Designing an antibody Fv against a Leptospiraceae VapC toxin

The target, a VapC family toxin from a type II toxin-antitoxin system: MRTILLDTQIILWFLLEDPKLPPIIKELCKEDQVRLLFHQVSLWEIQIKYDLGKLPLPEMPGYFLVNACIQSGLEKSVMQDEAIFFLTRLPNIHRDPFDRLLLSHAMINGWEFATTDEILKKYPVRILENIKT

The starting Fv: VH: QVQLVQSGAEVKKPGASVKVSCKAFGYIFTRHQIHWVRQAPGQGLEWVGWININTGETNYAQKFQGRVTMTRDTSISTAYMELSRLRSDDTAVYYCARLLLLAKAFDIWGQGTMVTVSS VL: DIQMTQSPSSVSASVGDRVTIACRASESIGRVLNWYQQRPGKAPQLLIYAAANLYSGVPSRFSGSGSGTDFTLTINSLQPEDFATYYCQQTYRYPYTFGGGTKLEIK

Computed backbone of the complex, before any changes:
């Protein structure tokens, strides 16, 4: 059983069928032994971007987004206190609090992390292999 | 390639039924909705209804309630629309379309199936 | 049911022209408005969703605007392949409904 946490951008590309979505993600979502996770932190980030007018969605994310994720075969994951506390042990590579919380959750749970962001790949996390367009 | 491929044209008499198929390729069929839209010759687009492929739940426009049945066979990635008690004003091209849920828009359409109802 | 009214019903234009097509909803639909292009004998193709978001692969000469009840599709610098019929659609509430269409013809 592989458990893979998706970064926020990958979630959006997945749900919008964006051609920027790495093909490996489409392959993995067909696998019975693979869990693809969306995190509560990404819901929070998406809500903020929507409220700022920076995210092109037809309606407020809320349960519209949660239902889209679940119907698409993604599994919800929630905030863990230990991941918050683990933030102090992350290297200071960048400052995005949403990315750092996602990375912290992936690290404490031993999950693979799916991202195309080269900055995030510098963290000591299990990066999903072959994640290219 | 993601695509929807529909069954061929049908000619029917009034009072008959027609069943149009829509086969999906290149994506996970069970994780989407299929909507049906029709277009009478020289006319605009009219929404018929939808089916949630995973659950089998359906929703039909009131105009078609009682005459339309939407089903699917997940083993062959195929959706169906059956329209009964056909009338001449049911003559139209019938399209299946995939709802892109987060966009609330139809991103992939089948090529259409002409259904002609004539005596 | 939410009625969608398009205007004009047809327009004649030349390659290179700018064309604007209007769509009005009978009640507020927020931004839940899509635009489709249909070439003769073909299925519709998605151009714009959520009023203003360009669907992937659609040329940047297409744009959409509006919210509430009044929406606009604009095509800048028309190309030969743009001569088609354009439909707006609301997906705010069932039944989903389309505008009557705007046929764009070559002058």
């Amino acid at each position: 059983m592989r458990t893979i946490l998706l970064d926020t951008q990958i979630i959006l590309w997945f749900l919008l069928e964006d051609p920027k979505l790495p093909p490996i993600i489409k392959e993995l979502c067909k696998e019975d032994q693979v869990r693809l996770l969306f995190h509560q932190v990404s819901l929070w980030e998406i809500q903020i971007k929507y409220d700022l007018g920076k995210l092109p969605l037809p309606e407020m994310p809320g349960y519209f987004l949660v239902n889209a994720c679940i119907q698409s075969g993604l599994e919800k994951s929630v905030m863990q206190d230990e991941a918050i506390f683990f933030l102090t042990r992350l290297p200071n590579i960048h400052r995005d609090p949403f990315d750092r919380l996602l990375l912290s959750h992936a690290m404490i749970n031993g999950w693979e992390f799916a991202t195309t962001d080269e900055i995030l790949k510098k963290y000591p996390v299990r990066i999903l292999e072959n994640i290219k367009t | 390639q993601v695509q929807l491929v529909q069954s061929g044209a049908e000619v029917k008499k009034p009072g008959a039924s027609v069943k149009v198929s829509c086969k999906a390729f290149g994506y996970i069929f069970t994780r989407h909705q299929i909507h049906w839209v029709r277009q009478a010759p020289g006319q605009g687009l009219e929404w018929v209804g939808w089916i949630n492929i995973n659950t089998g739940e359906t929703n039909y426009a009131q105009k078609f309630q009682g005459r339309v049945t939407m089903t699917r066979d997940t083993s062959i990635s195929t959706a169906y629309m059956e329209l009964s008690r056909l009338r001449s004003d049911d003559t139209a091209v019938y399209y299946c379309a995939r709802l892109l849920l987060l966009a609330k828009a139809f991103d992939i359409w089948g090529q259409g199936t002409m259904v002609t109802v004539s005596s | 049911d939410i009625q969608m009214t398009q205007s004009p019903s047809s327009v004649s234009a030349s390659v290179g022209d700018r064309v604007t097509i209007a769509c009005r909803a009978s009640e507020s639909i927020g931004r839940v408005l899509n635009w489709y292009q249909q070439r003769p004998g073909k299925a519709p193709q998605l151009l714009i969703y959520a009023a203003a978001n360009l669907y992937s692969g659609v040329p940047s000469r297409f744009s959409g605007s509006g919210s509430g009840t009044d929406f606009t599709l604009t095509i800048n610098s028309l190309q030969p392949e743009d001569f088609a019929t354009y439909y707006c659609q609301q997906t705010y509430r069932y039944p989903y409904t389309f505008g009557g269409g705007t046929k764009l013809e070559i002058k």

The site combines the target's helical residues, including the hydrophobic Leu15, Leu16, Phe64 and Ala68, with loops carrying Glu17, Pro19 and the stretch from Pro56 to Glu59. Binder residues are marked HC (heavy chain) or LC (light chain), and unmarked residues belong to the target. Numbering is sequential along each chain. All structures and binding changes here are computed, not measured in the lab.

LC Asn53, in CDR-L2, rests against Pro56 and hydrogen bonds to its backbone. What does LC N53V do? It is predicted to strengthen binding and becomes the incumbent, the design on which further mutations are made. Valine loses the hydrogen bond but stays against Pro56, suggesting that a nonpolar partner suits the proline ring better.

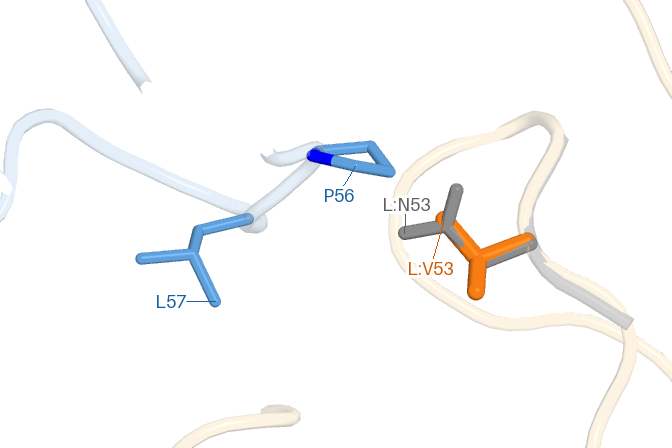
LC N53V beside Pro56 and Leu57, with the old side chain in gray, the new one in orange and target residues in blue. Only one of the repeated predictions is pictured each time, with dashes for its possible hydrogen bonds; the text follows the consensus of the predictions, so the two can differ.

HC Leu102, in CDR-H3, sits among Leu15, Leu16, Leu57 and Phe64. How does HC L102F fare? It ranks about level, so the incumbent stays. The ring keeps those neighbors and also reaches Leu12, Leu65 and Ala68. The hydrophobic patch seems to accommodate phenylalanine without rewarding the extra contact.

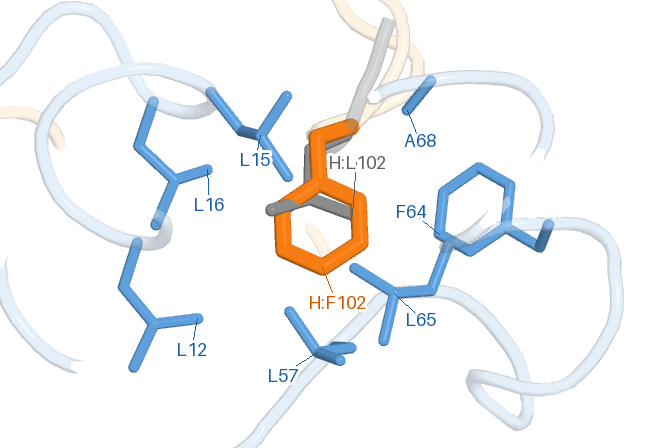
HC L102F among Leu12, Leu15, Leu16, Leu57, Phe64, Leu65 and Ala68.

What if HC L102W replaces the same leucine, with its hydrophobic neighbors, by tryptophan? The design ranks far lower and is dropped. No reliable bound arrangement emerges, so there are no new contacts to interpret, but the indole may be too bulky for the space.

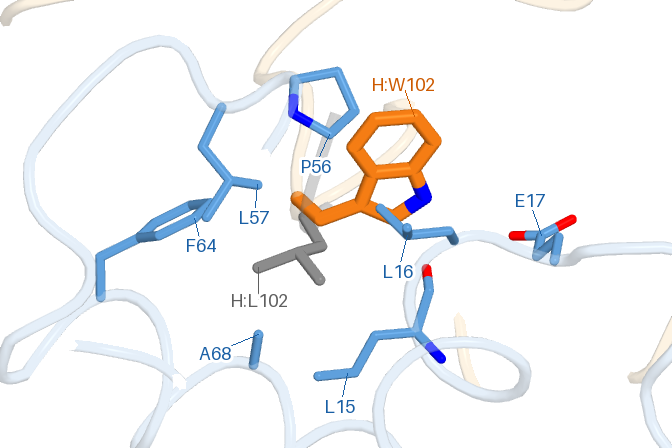
HC L102W with nearby target residues, including Leu15, Leu16, Leu57 and Phe64.

LC Ala50, in CDR-L2, lies against Leu57 and Pro58. What follows from LC A50M? The mutation is expected to hurt, and alanine stays. Methionine adds contact with Pro56, while HC Arg98 loses its packing against Glu17. A longer side chain in a snug spot may nudge the rest of the interface.

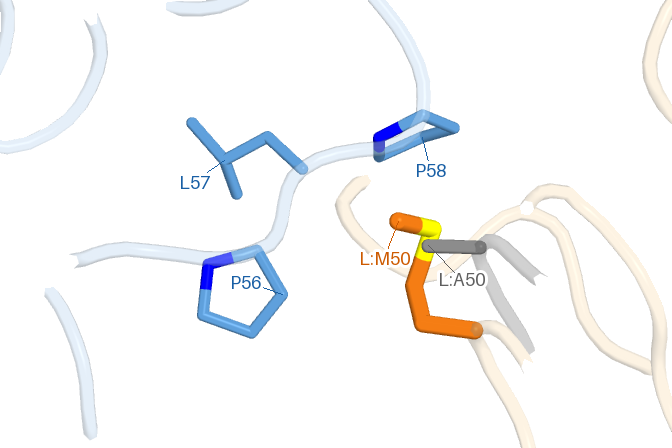
LC A50M next to Pro56, Leu57 and Pro58.

Back at HC Leu102, which touches Leu15, Leu16, Leu57 and Phe64, what is the effect of HC L102E? It is predicted to weaken binding greatly and is rejected. The Fv can no longer be placed with confidence, probably because burying a carboxylate among nonpolar side chains is costly.

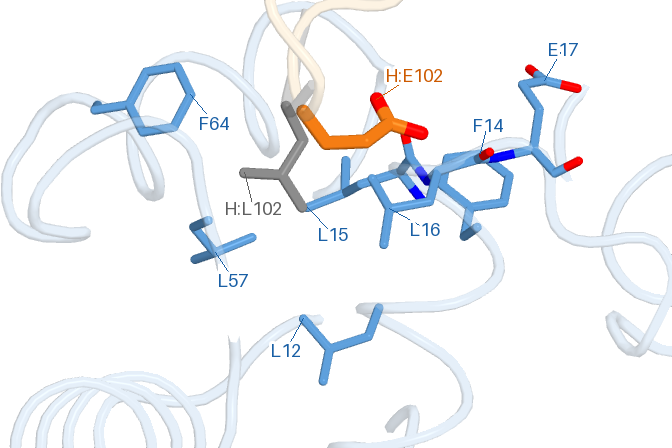
HC L102E laid onto the earlier design's pose, near Leu15, Leu16, Glu17, Leu57 and Phe64.

How does HC L102D, which gives those same neighbors an aspartate in place of leucine, compare with the incumbent? The calculation strongly disfavors it, and leucine remains. Again the complex is uncertain. Shortening the acid offers no rescue, consistent with a patch that needs a nonpolar occupant.

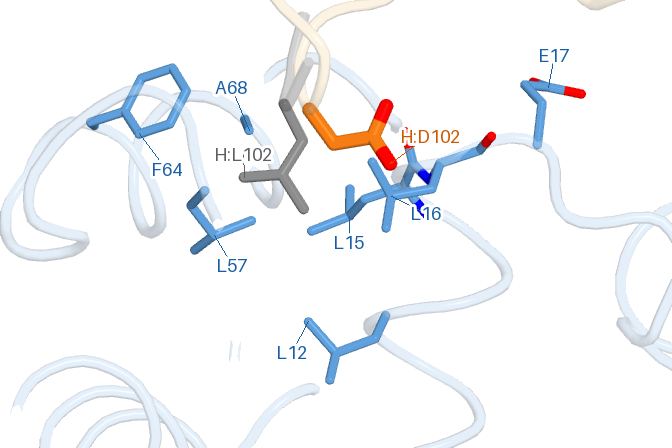
HC L102D laid onto the earlier design's pose, near Leu15, Leu16, Leu57, Phe64 and Ala68.

LC Tyr94, in CDR-L3, makes no consistent contact with the target. What happens with LC Y94D? The ranking hardly moves, and the incumbent holds. Aspartate finds no lasting partner either, which likely explains why such a large chemical change matters so little.

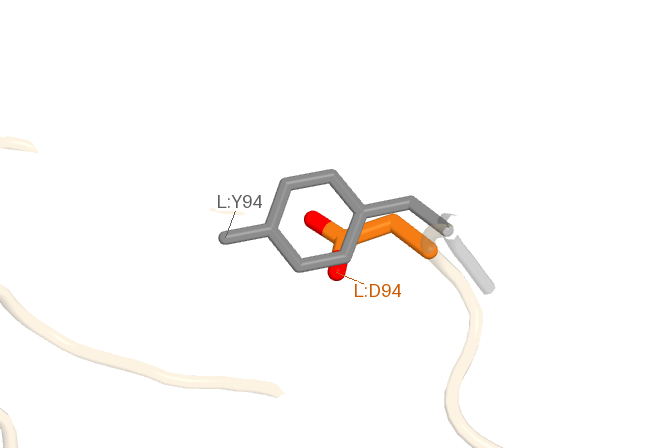
LC Y94D, with no target residue close enough to draw.

LC Ser56, in CDR-L2, touches Pro19. Where does LC S56M rank? It comes out about even and is not kept. Methionine touches Asp18 as well as Pro19, but this may be a peripheral spot where added contact is worth little.

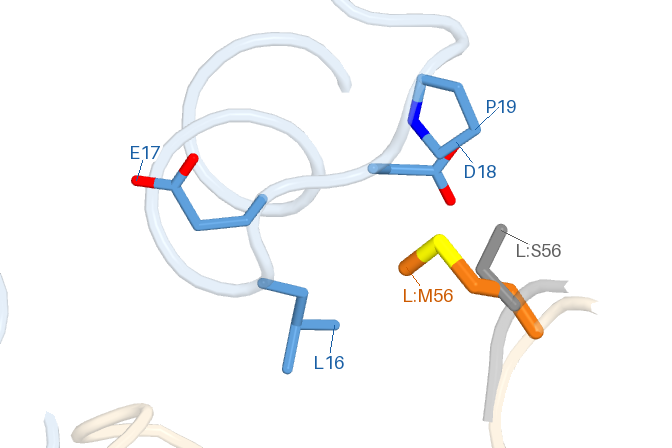
LC S56M alongside Leu16, Glu17, Asp18 and Pro19.

HC Leu101, in CDR-H3, leans on the helical residues Ala68 and Gln71. What does HC L101P bring? Binding is predicted to weaken, so the leucine is retained. Proline still meets Ala68 but no longer reaches Gln71. Both the lost contact and proline's constraint on the loop backbone could contribute.

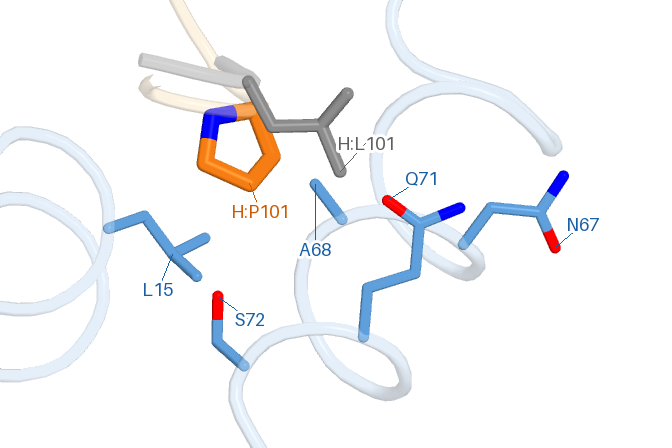
HC L101P near Leu15, Asn67, Ala68, Gln71 and Ser72.

HC Asp107, in CDR-H3, only grazes Glu17. How does a round with HC D107N turn out? The calculation favors it, and it joins LC N53V in the incumbent. Asparagine hydrogen bonds to Glu17. Elsewhere, HC Leu102 gains contact with Leu65 and HC Arg98 loses its packing against Glu17. The likely benefit is that a neutral hydrogen bond donor replaces a negative charge beside an acidic target residue.

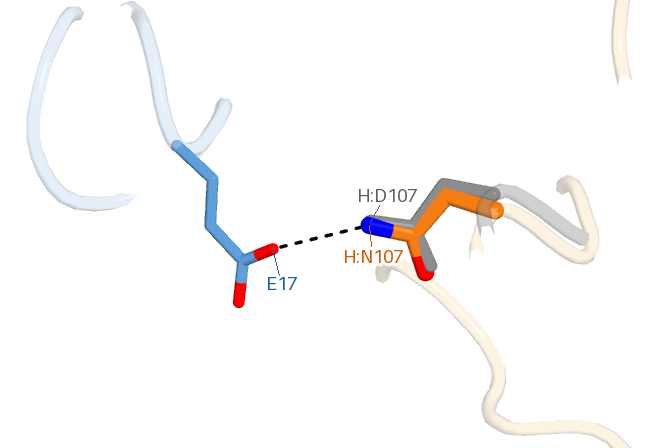
HC D107N beside Glu17.

LC Ala52, in CDR-L2, has no regular partner on the target. What comes of LC A52T? Predicted binding is essentially unchanged, and the incumbent stands. Threonine also fails to make sustained contact, so its extra size and hydroxyl probably have nothing to act on.

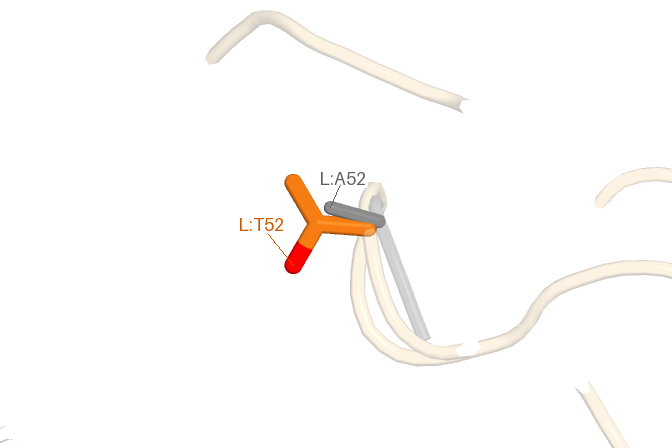
LC A52T, with no target residue within drawing range.

Returning to LC Ser56 and its contact with Pro19, what does LC S56L do? It roughly ties with the incumbent, which keeps its serine. Leucine simply touches the same proline. Together with the methionine result, this suggests a tolerant position that gains little from hydrophobic bulk.

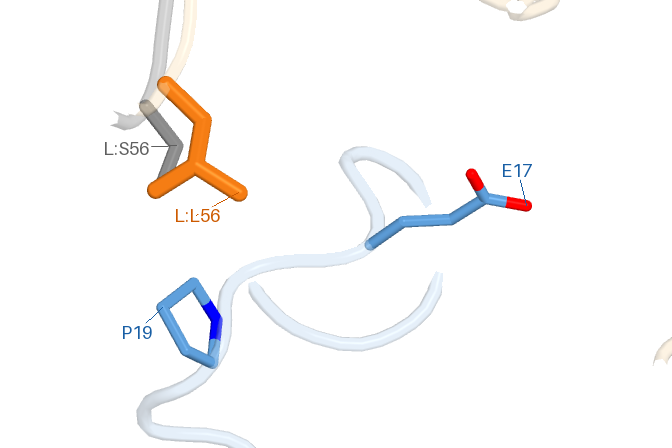
LC S56L near Glu17 and Pro19.

LC Tyr49, a framework residue next to CDR-L2, just brushes Leu16. How does LC Y49L fare? It is expected to hurt badly and is discarded. Leucine makes only a glancing contact, now with Pro56. Such faint contacts do not explain so large a drop, though the tyrosine ring might support the neighboring binding loops.

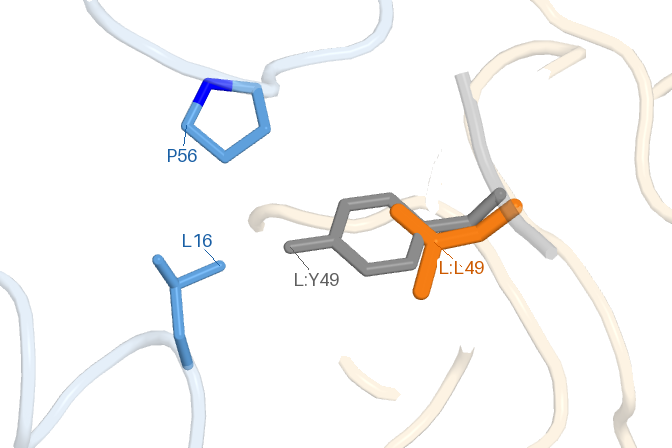
LC Y49L with Leu16 and Pro56.

HC Lys104, in CDR-H3, lies along Pro58 and Phe64 and forms a salt bridge with Glu59. What is the result of HC K104V? The variant ranks lower, and lysine stays. Valine preserves the contacts with Pro58 and Phe64 but cannot pair with Glu59, making the lost salt bridge the likeliest cause.

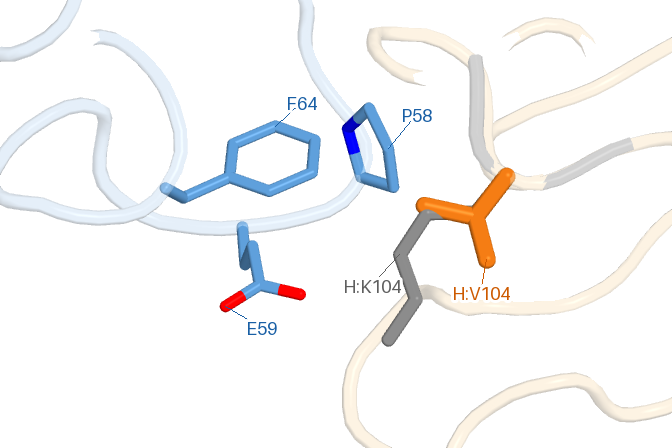
HC K104V beside Pro58, Glu59 and Phe64.

HC Leu102 now touches Leu65 as well as Leu15, Leu16, Leu57 and Phe64. What about HC L102V? A large loss of binding is predicted, so the mutation is left behind. Valine reaches only Leu15 and Leu16, and a hydrogen bond gained between LC Arg31 and the Leu57 backbone does not compensate. Although nonpolar, valine appears too short to span the patch.

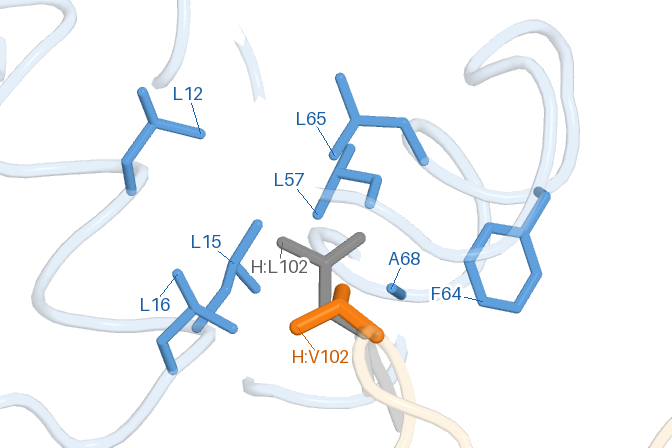
HC L102V amid Leu12, Leu15, Leu16, Leu57, Phe64, Leu65 and Ala68.

LC Val32, in CDR-L1, sits against Pro58. Where does LC V32A land? It ranks higher and is carried into the incumbent. Alanine only skims Pro58, so the contacts alone do not account for the gain. Perhaps the smaller side chain lets the target's loop settle more comfortably against the Fv.

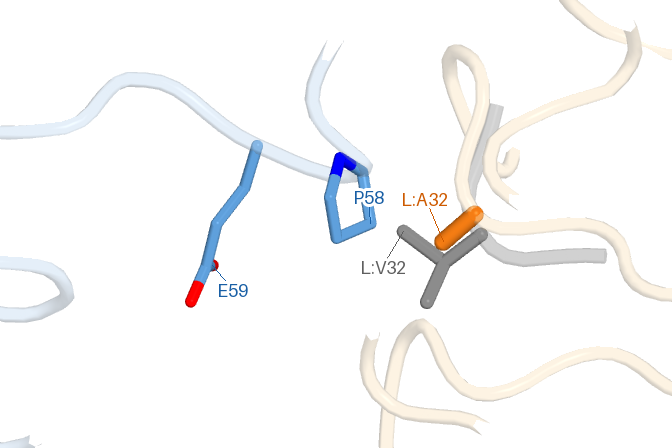
LC V32A near Pro58 and Glu59.

The best design overall combines LC N53V, HC D107N and LC V32A. It ranks far above the starting Fv, and its interface is predicted with confidence.

Its sequence: VH: QVQLVQSGAEVKKPGASVKVSCKAFGYIFTRHQIHWVRQAPGQGLEWVGWININTGETNYAQKFQGRVTMTRDTSISTAYMELSRLRSDDTAVYYCARLLLLAKAFNIWGQGTMVTVSS VL: DIQMTQSPSSVSASVGDRVTIACRASESIGRALNWYQQRPGKAPQLLIYAAAVLYSGVPSRFSGSGSGTDFTLTINSLQPEDFATYYCQQTYRYPYTFGGGTKLEIK

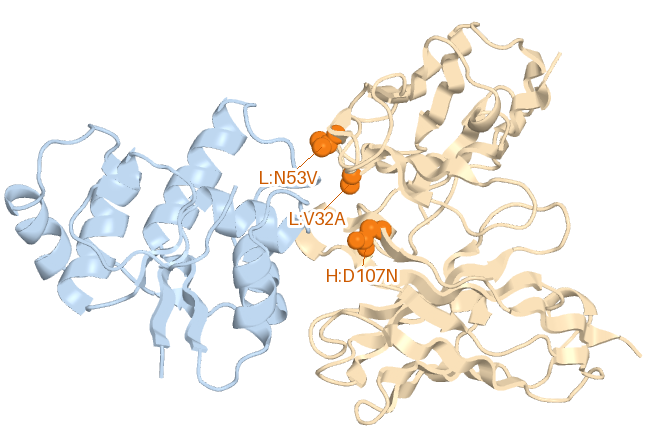
The whole final complex, with the target in pale blue, the binder in pale orange and side chains that differ from the start as orange spheres.

The predictions favor an interface built around CDR-H3. HC position 102 needs a nonpolar side chain that spans Leu15, Leu16, Leu57 and Phe64, with leucine and phenylalanine serving about equally. Beside it, HC Leu101 covers Ala68 and Gln71. The target's acidic residues call for positive charges or neutral donors: HC Lys104 pairs with Glu59, while Glu17 takes a hydrogen bond from HC Asn107 and a salt bridge from HC Arg98. That arginine was never varied. Nor were HC Leu100 on Leu16 and Glu17, HC Ile28 on Cys29 and Lys30, or HC Arg31 on Cys29, Ser72 and Gly73, so their preferences remain open.

Along the target's loop from Pro56 to Pro58, the calculation prefers compact nonpolar residues, namely LC Ala32, LC Ala50 and LC Val53. It also favors keeping LC Tyr49, which rests on Leu16 in the final complex. The mutations tried at LC positions 52, 56 and 94 make little predicted difference. The choices to avoid, by these predictions, are an acid, tryptophan or valine at HC 102, proline at HC 101, loss of the positive charge at HC 104, aspartate at HC 107, methionine at LC 50 and leucine at LC 49.